# Fitting a Minibinder to LSm6

This site on Colletotrichum LSm6, a U6 snRNA-associated Sm-like protein, mixes exposed aromatic rings with polar groups and charges of both signs. A binder must cover the greasy parts without stranding the polar ones.

Target sequence: MENGNISQGEGKDPSSFLSDIIGNPVTVKLNSGVVYKGELQSVDGYMNIALEKTEEYVNGVKRRAYGDAFVRGNNVMYISADS

Starting 85-residue minibinder: SNEIRRMVDEIREALYEEKEEYMDKVMDGDPTEEEIEEFIEFLEERIRIEREILRKYGDEITDKQKLQLKLDIPFNKMLLKRLRQ

The predicted pose of the binder on its target:
């Protein structure tokens, strides 16, 4: 687990943070700069992420909506819970 | 023990590396039906191995390793569900 992939849950193990936010809206920023917003369906111990009701944003502009999406963990810059 | 904890990390790393190869072929590529079936079989075996580690060694591995396995199993089951559609 890389600490740089988690923007919330300071003082927690990254796996604990991710476990706590399953089922909640999240923002996932990729190393490419692309941003996904969706409901966190599942995550594994390597930051592979399954999202539902997913929207893709580029430069703050919504580009498209997906239903189910997968994000490869090695592409993730960070994940944060939406308040 | 430290030996069991190291063994579990090595198994998880090996399974992850093989999973990445399947992810490249099946999820990011244009897979044949045979490639999809191979990934399904890999995931079924991976889930079996992960469950066995928890059953046999759950009291001997770290809380972090245990949580990682408890996250990995449902994720791999969800992948199976999506592949079988």
């Amino acid at each position: 687990m890389e600490n740089g992939n988690i923007s919330q849950g300071e003082g927690k193990d990254p796996s604990s943070f991710l476990s706590d936010i399953i089922g909640n809206p999240v923002t996932v920023k990729l190393n490419s700069g692309v941003v996904y917003k969706g409901e966190l369906q599942s995550v594994d111990g390597y930051m592979n992420i399954a999202l539902e009701k997913t929207e893709e944003y580029v430069n703050g502009v919504k580009r498209r909506a997906y239903g189910d999406a997968f994000v490869r963990g090695n592409n993730v810059m960070y994940i944060s819970a939406d308040s | 023990s430290n030996e069991i904890r190291r063994m579990v990390d090595e198994i998880r790393e090996a399974l992850y590396e093989e999973k990445e190869e399947y992810m490249d072929k099946v999820m990011d590529g244009d897979p044949t039906e045979e490639e999809i079936e191979e990934f399904i079989e890999f995931l079924e075996e991976r889930i079996r191995i992960e469950r066995e580690i928890l059953r046999k060694y759950g009291d001997e591995i770290t809380d972090k390793q245990k949580l990682q396995l408890k996250l990995d199993i449902p994720f791999n089951k969800m992948l199976l569900k999506r592949l079988r559609q």

All structures and binding outcomes here are computed, and none has been checked by experiment. Each step mutates the baseline, the best binder so far.

## 1. Y16L, E20D, L71I

In binder helix 1, Tyr16 touches target Tyr46 and Glu20 pairs with target Arg72. In helix 3, Leu71 meets target Ser15, Ser19 and Asp44. Would these mutations improve the baseline?

Result: No, a predicted setback. No reliable pose emerges. Shortening Glu20 may compromise its salt bridge, but any of the three could be responsible.

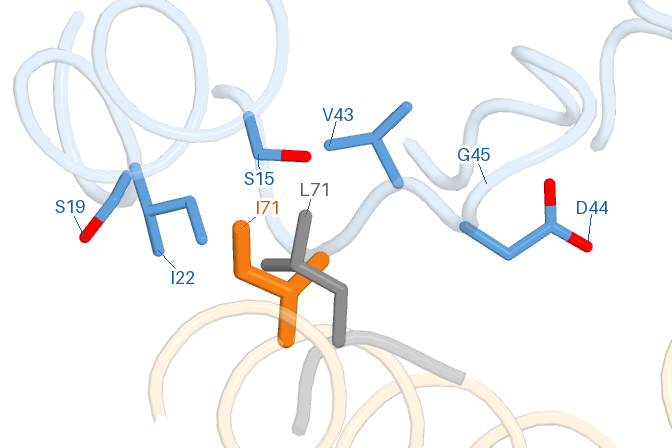
L71I, with the old side chain gray and the new orange, near target Ser15, Ser19 and Asp44 in blue. Only one of the repeated predictions is pictured each time, with dashes for its possible hydrogen bonds; the description keeps to bonds found in a majority of the models.

## 2. D28T, R82E

Binder Asp28 pairs with target Arg72, while binder Arg82 contacts target Gln41 and Asp68. Do these mutations affect binding?

Result: They seem to: predicted binding weakens. The binder's placement is uncertain, though Glu82 might repel target Asp68.

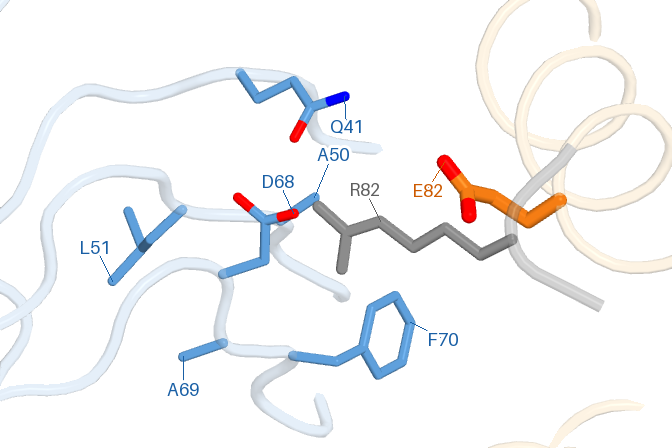
R82E near target Gln41, Asp68 and Phe70.

## 3. R12Q, Q68K

Binder Arg12 rests on target Tyr46, and binder Gln68 on target Met1. Should this variant keep, gain or lose binding?

Result: It is expected to keep it, and the baseline stays. Gln12 only grazes target Tyr46, but Lys68 now packs against and hydrogen-bonds to that tyrosine, perhaps compensating.

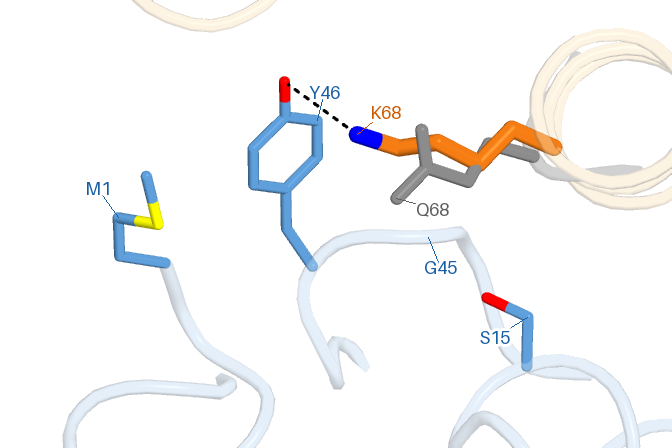
Q68K near target Met1, Gly45 and Tyr46.

## 4. D59G, P74Y

Asp59, in a binder loop, makes no lasting target contact, and Pro74, in helix 3, brushes target Ser42. Do the mutations enhance binding?

Result: No, predicted binding diminishes. With no dependable pose, the contacts offer no explanation.

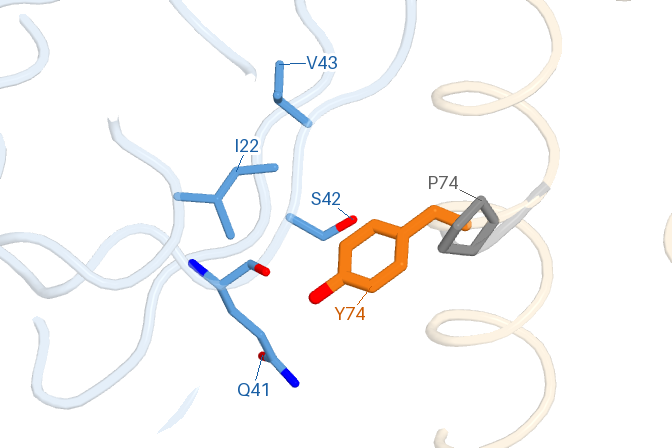
P74Y overlaid on the earlier pose, near target Ile22 and Ser42.

## 5. K64E, L67E

Early in binder helix 3, Lys64 has no steady target partner, while Leu67 touches target Ser15 and Ser16. Would two glutamates improve the baseline?

Result: Yes, a predicted improvement, and both carry forward. Glu64 hydrogen-bonds to target Ser15, Glu67 only skims it, and binder Leu71 gains target Leu18. These gains may outweigh placing Glu64 near the target's negative Asp13.

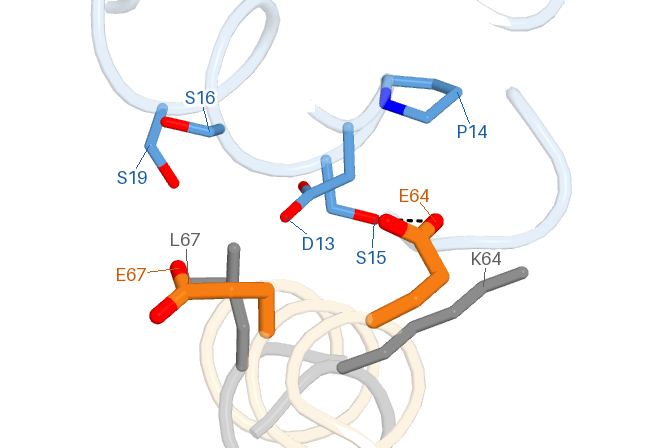
K64E and L67E near target Asp13, Ser15 and Ser16.

## 6. F75D, L79D

Binder Phe75 lies across target strand residues including Ser42, Val43 and Ile49, and binder Leu79 grazes target Phe70. Do aspartates here affect binding?

Result: They seem to: predicted binding weakens greatly. No convincing pose remains. Charged groups are costly to bury and probably cannot replace this hydrophobic cover.

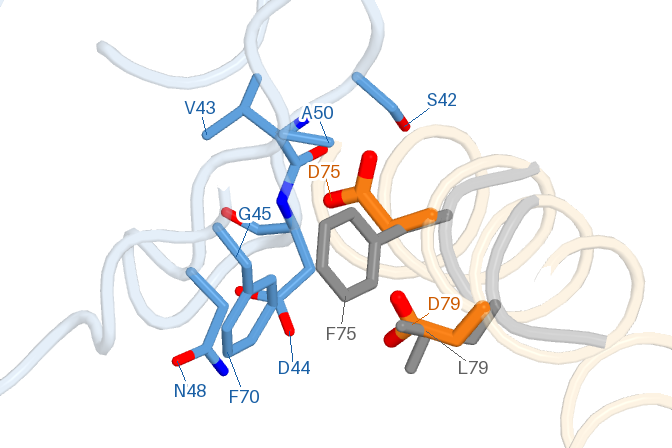
F75D and L79D overlaid on the earlier pose, near target Val43, Asp44 and Phe70.

## 7. Y16N, D28N, M78L

Binder Tyr16 touches target Tyr46, Asp28 pairs with target Arg72, and Met78 meets target Gln41 and Ala50. Should binding hold, rise or fall?

Result: It is predicted to hold, and the baseline stays. Asn16 hydrogen-bonds to target Tyr46, Asn28 loses the salt bridge, and Leu78 touches target Gln41 and Phe70. Gains and losses may cancel.

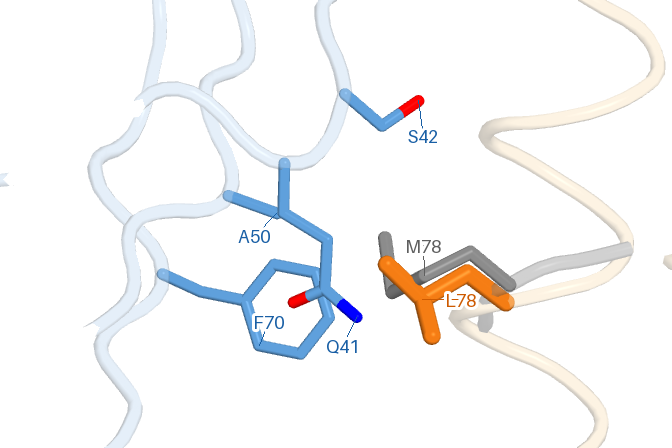
M78L near target Gln41, Ala50 and Phe70.

## 8. D72P, L79V

Binder Asp72 hydrogen-bonds to the target's Gly45 backbone, close to its like-charged Asp44. Binder Leu79 lightly touches target Phe70. Does this variant enhance binding?

Result: No, predicted binding is sharply diminished, with no trustworthy pose. Proline probably distorts helix 3 and forfeits the hydrogen bond, although valine is also a poor helix former.

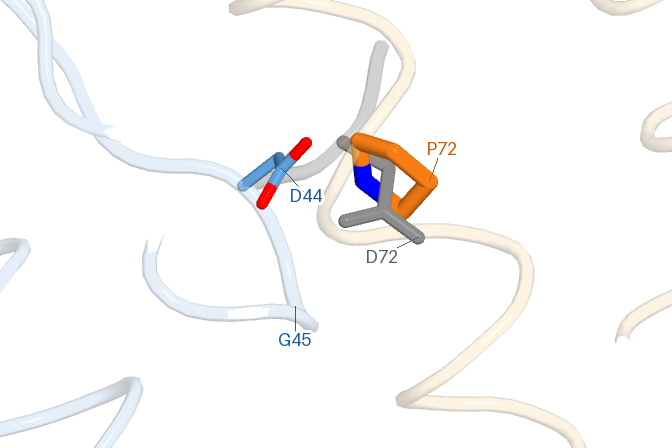
D72P near target Asp44 and Gly45.

## 9. Q68L, P74R

Binder Gln68 and Pro74 just reach target Ser15 and Ser42, respectively. Would replacing them improve the baseline?

Result: Yes, a computed improvement, and both mutations are kept. Leu68 settles against target Ser15, Arg74 reaches target Ile22, and binder Glu67 hydrogen-bonds to target Ser19. Added packing may help, as may removing a proline from the helix.

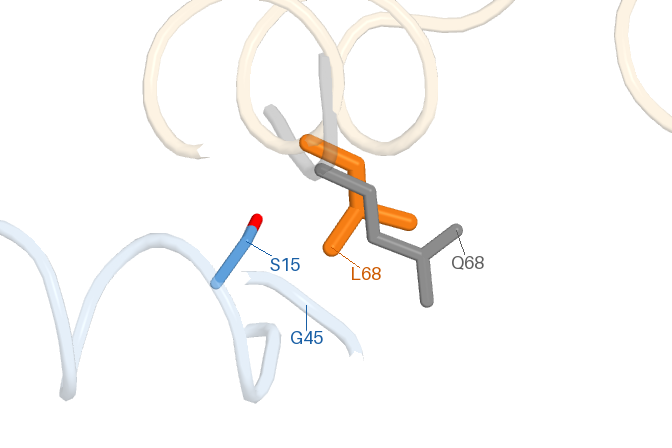
Q68L near target Ser15 and Gly45.

## 10. Y16N, M23I, D28N

Along binder helix 1, Tyr16 contacts target Tyr46 and Asn48, Met23 touches target Asn48, Phe70 and Arg72, and Asp28 pairs with that arginine. Do these mutations affect binding?

Result: They seem to: predicted binding improves, giving a new baseline. Asn16 retains both partners, Ile23 keeps target Asn48 and Phe70, and Asn28 packs against Phe70 and hydrogen-bonds to its backbone. Binder Arg12 and Glu13 also engage target Tyr46, suggesting a better-seated helix. Both asparagines appear in step 7, but the baseline and companion mutation differ, so Ile23 cannot take sole credit.

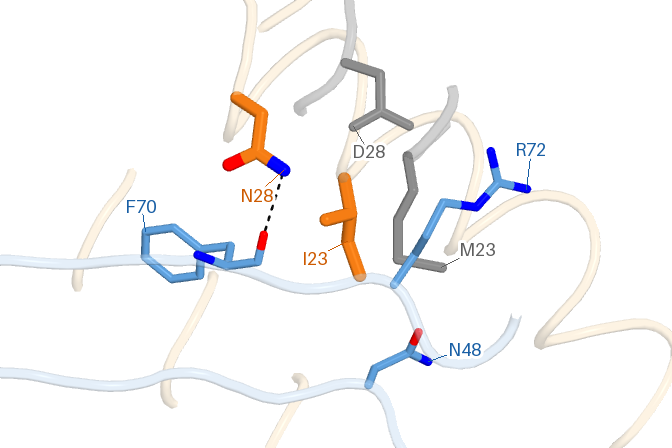
M23I and D28N near target Asn48, Phe70 and Arg72.

## 11. E13V, M78R

Binder Glu13 makes a backbone hydrogen bond to target Tyr46, and binder Met78 covers target Ser42, Ala50 and Phe70. Is this variant likely to keep, gain or lose binding?

Result: A large loss is predicted. Val13 drops the hydrogen bond, Arg78 retains only target Ser42, and binder Arg82 loses its salt bridge to target Glu52. Arginine probably suits this largely nonpolar patch poorly.

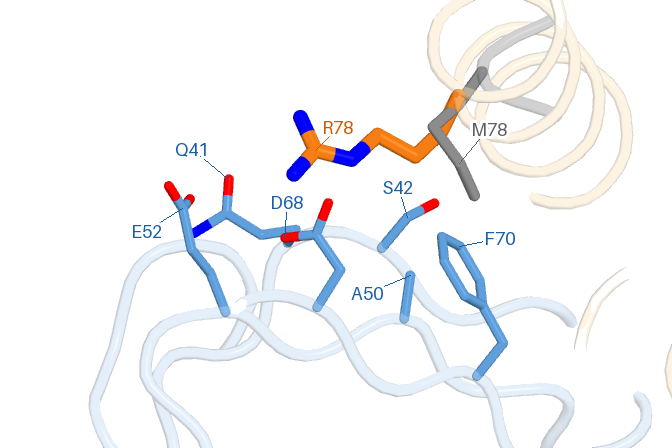
M78R near target Ser42, Ala50 and Phe70.

## 12. D63E, E67S, M78R

Binder Asp63 has no stable target contact, Glu67 skims target Ser15, and Met78 covers the same patch. Does this combination enhance binding?

Result: No, modelled binding is greatly diminished. Glu63 and Ser67 change little locally, while Arg78 again gives up target Ala50 and Phe70. The repetition implicates M78R, though it is never tested alone.

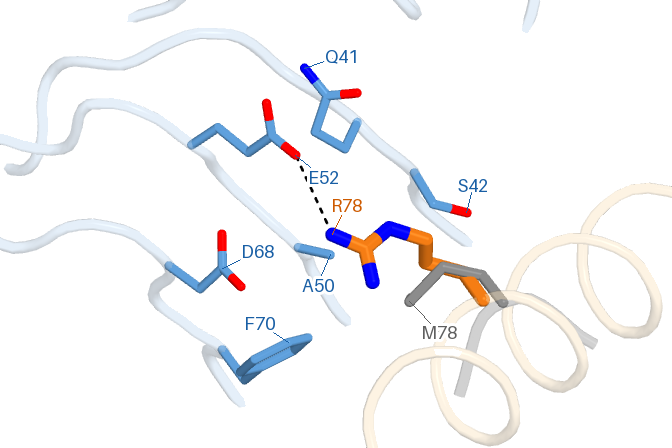
M78R near target Ala50, Glu52 and Phe70.

## 13. E35D, F39L

Glu35 and Phe39, in binder helix 2, make no persistent target contact. Would mutating them improve the baseline?

Result: No, a major predicted setback. Neither new residue engages the target, though binder Asn28 loses its packing against target Phe70. The contacts explain little, but helix 2 may support the binding helices.

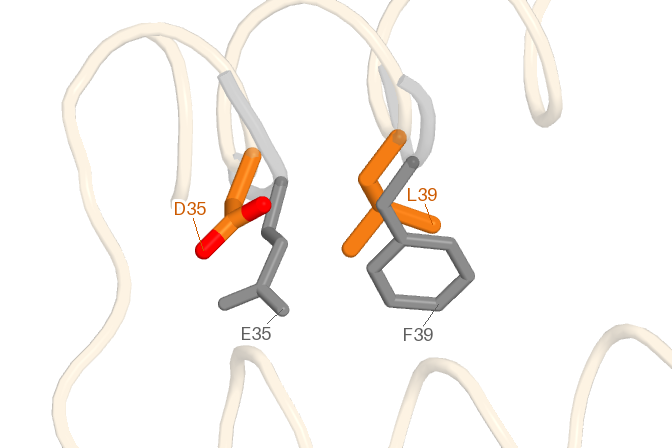
E35D and F39L, with no target residue close enough to draw.

## 14. D24W, L71F

Binder Asp24 forms a salt bridge with target Arg72, and binder Leu71 touches target Ser15 and Leu18. Do aromatic replacements affect binding?

Result: They seem to: predicted binding falls steeply. Phe71 adds target Ser19 and Ile22, and Trp24 lies against target Arg72, but that arginine loses its salt bridges to binder positions 20 and 24. Extra packing apparently cannot offset the lost pairing or possible crowding.

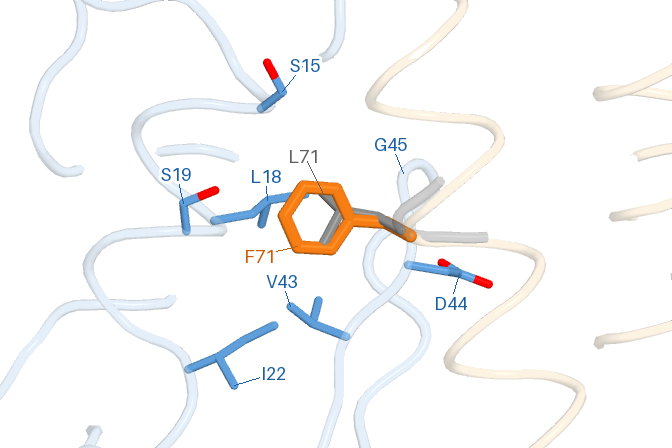
L71F near target Ser15, Leu18, Ser19 and Ile22.

## 15. M78I, R82E

Binder Met78 covers target Ser42, Ala50 and Phe70, while binder Arg82 pairs with target Glu52 and Asp68. Should this variant keep, gain or lose binding?

Result: It is predicted to keep it, and the baseline stands. Ile78 shifts to target Gln41, and Glu82 still touches target Phe70 but sits near the like-charged Asp68. New hydrogen bonds from binder Glu20 and Arg74 to the target backbone may compensate. Charge reversal at position 82 therefore need not explain step 2.

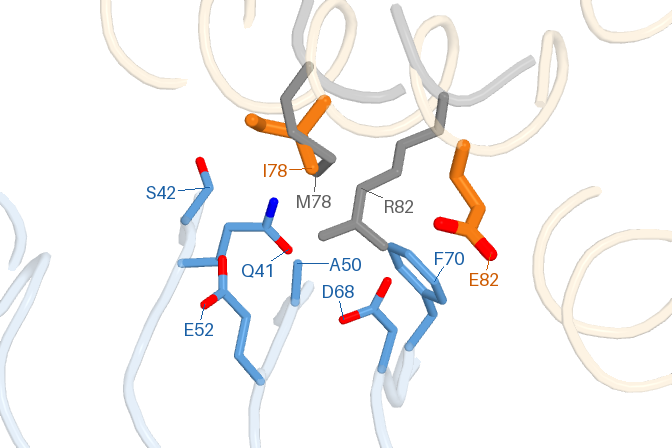
M78I and R82E near target Gln41, Glu52, Asp68 and Phe70.

## 16. E18K, E20N

Binder Glu18 has no steady target partner. Binder Glu20 pairs with target Arg72 and hydrogen-bonds to the target's Asn74 backbone. Do these mutations enhance binding?

Result: No, computed binding is much diminished. Lys18 stays out of the interface. Asn20 touches target Arg72 and bonds to the neighboring Gly73 backbone, but the salt bridge is gone. Together with step 1, this suggests that glutamate's reach and charge matter.

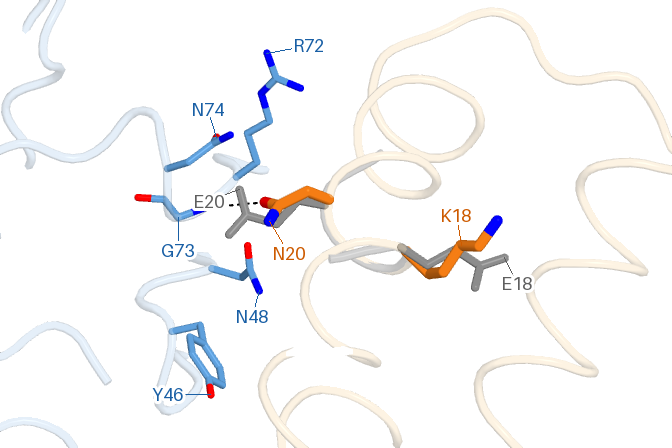
E20N and E18K, with target Arg72, Gly73 and Asn74.

## What this target wants

The best design comes from step 10 and is predicted to bind far better than the start. It carries Y16N, M23I, D28N, K64E, L67E, Q68L and P74R.

Final sequence: SNEIRRMVDEIREALNEEKEEYIDKVMNGDPTEEEIEEFIEFLEERIRIEREILRKYGDEITDEQKELLKLDIRFNKMLLKRLRQ

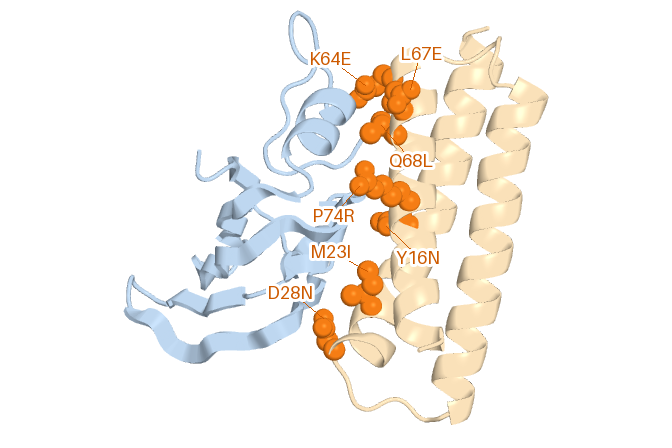
The final complex, with the target pale blue, the binder pale orange and the mutated side chains as orange spheres.

The predictions favor a hydrophobic center: binder Phe75 across the target's strands, Ile23, Met78 and Leu79 around target Phe70, and Leu68 and Leu71 against the target helix bearing Ser15. Position 78 appears to tolerate leucine or isoleucine too.

Around that center, they favor acidic Glu20 and Asp24 facing target Arg72, and hydrogen-bonding side chains at binder positions 16, 28, 64 and 72 for target Asn48, Phe70, Ser15 and Gly45, respectively. Binder Arg82's salt bridges appear more negotiable.

The predictions disfavor charge at binder positions 75, 78 and 79, proline at 72, a shorter side chain at 20, aromatic bulk at 24 and 71, and the changes tried in helix 2. Because every step combines mutations, these single-position preferences remain inferences.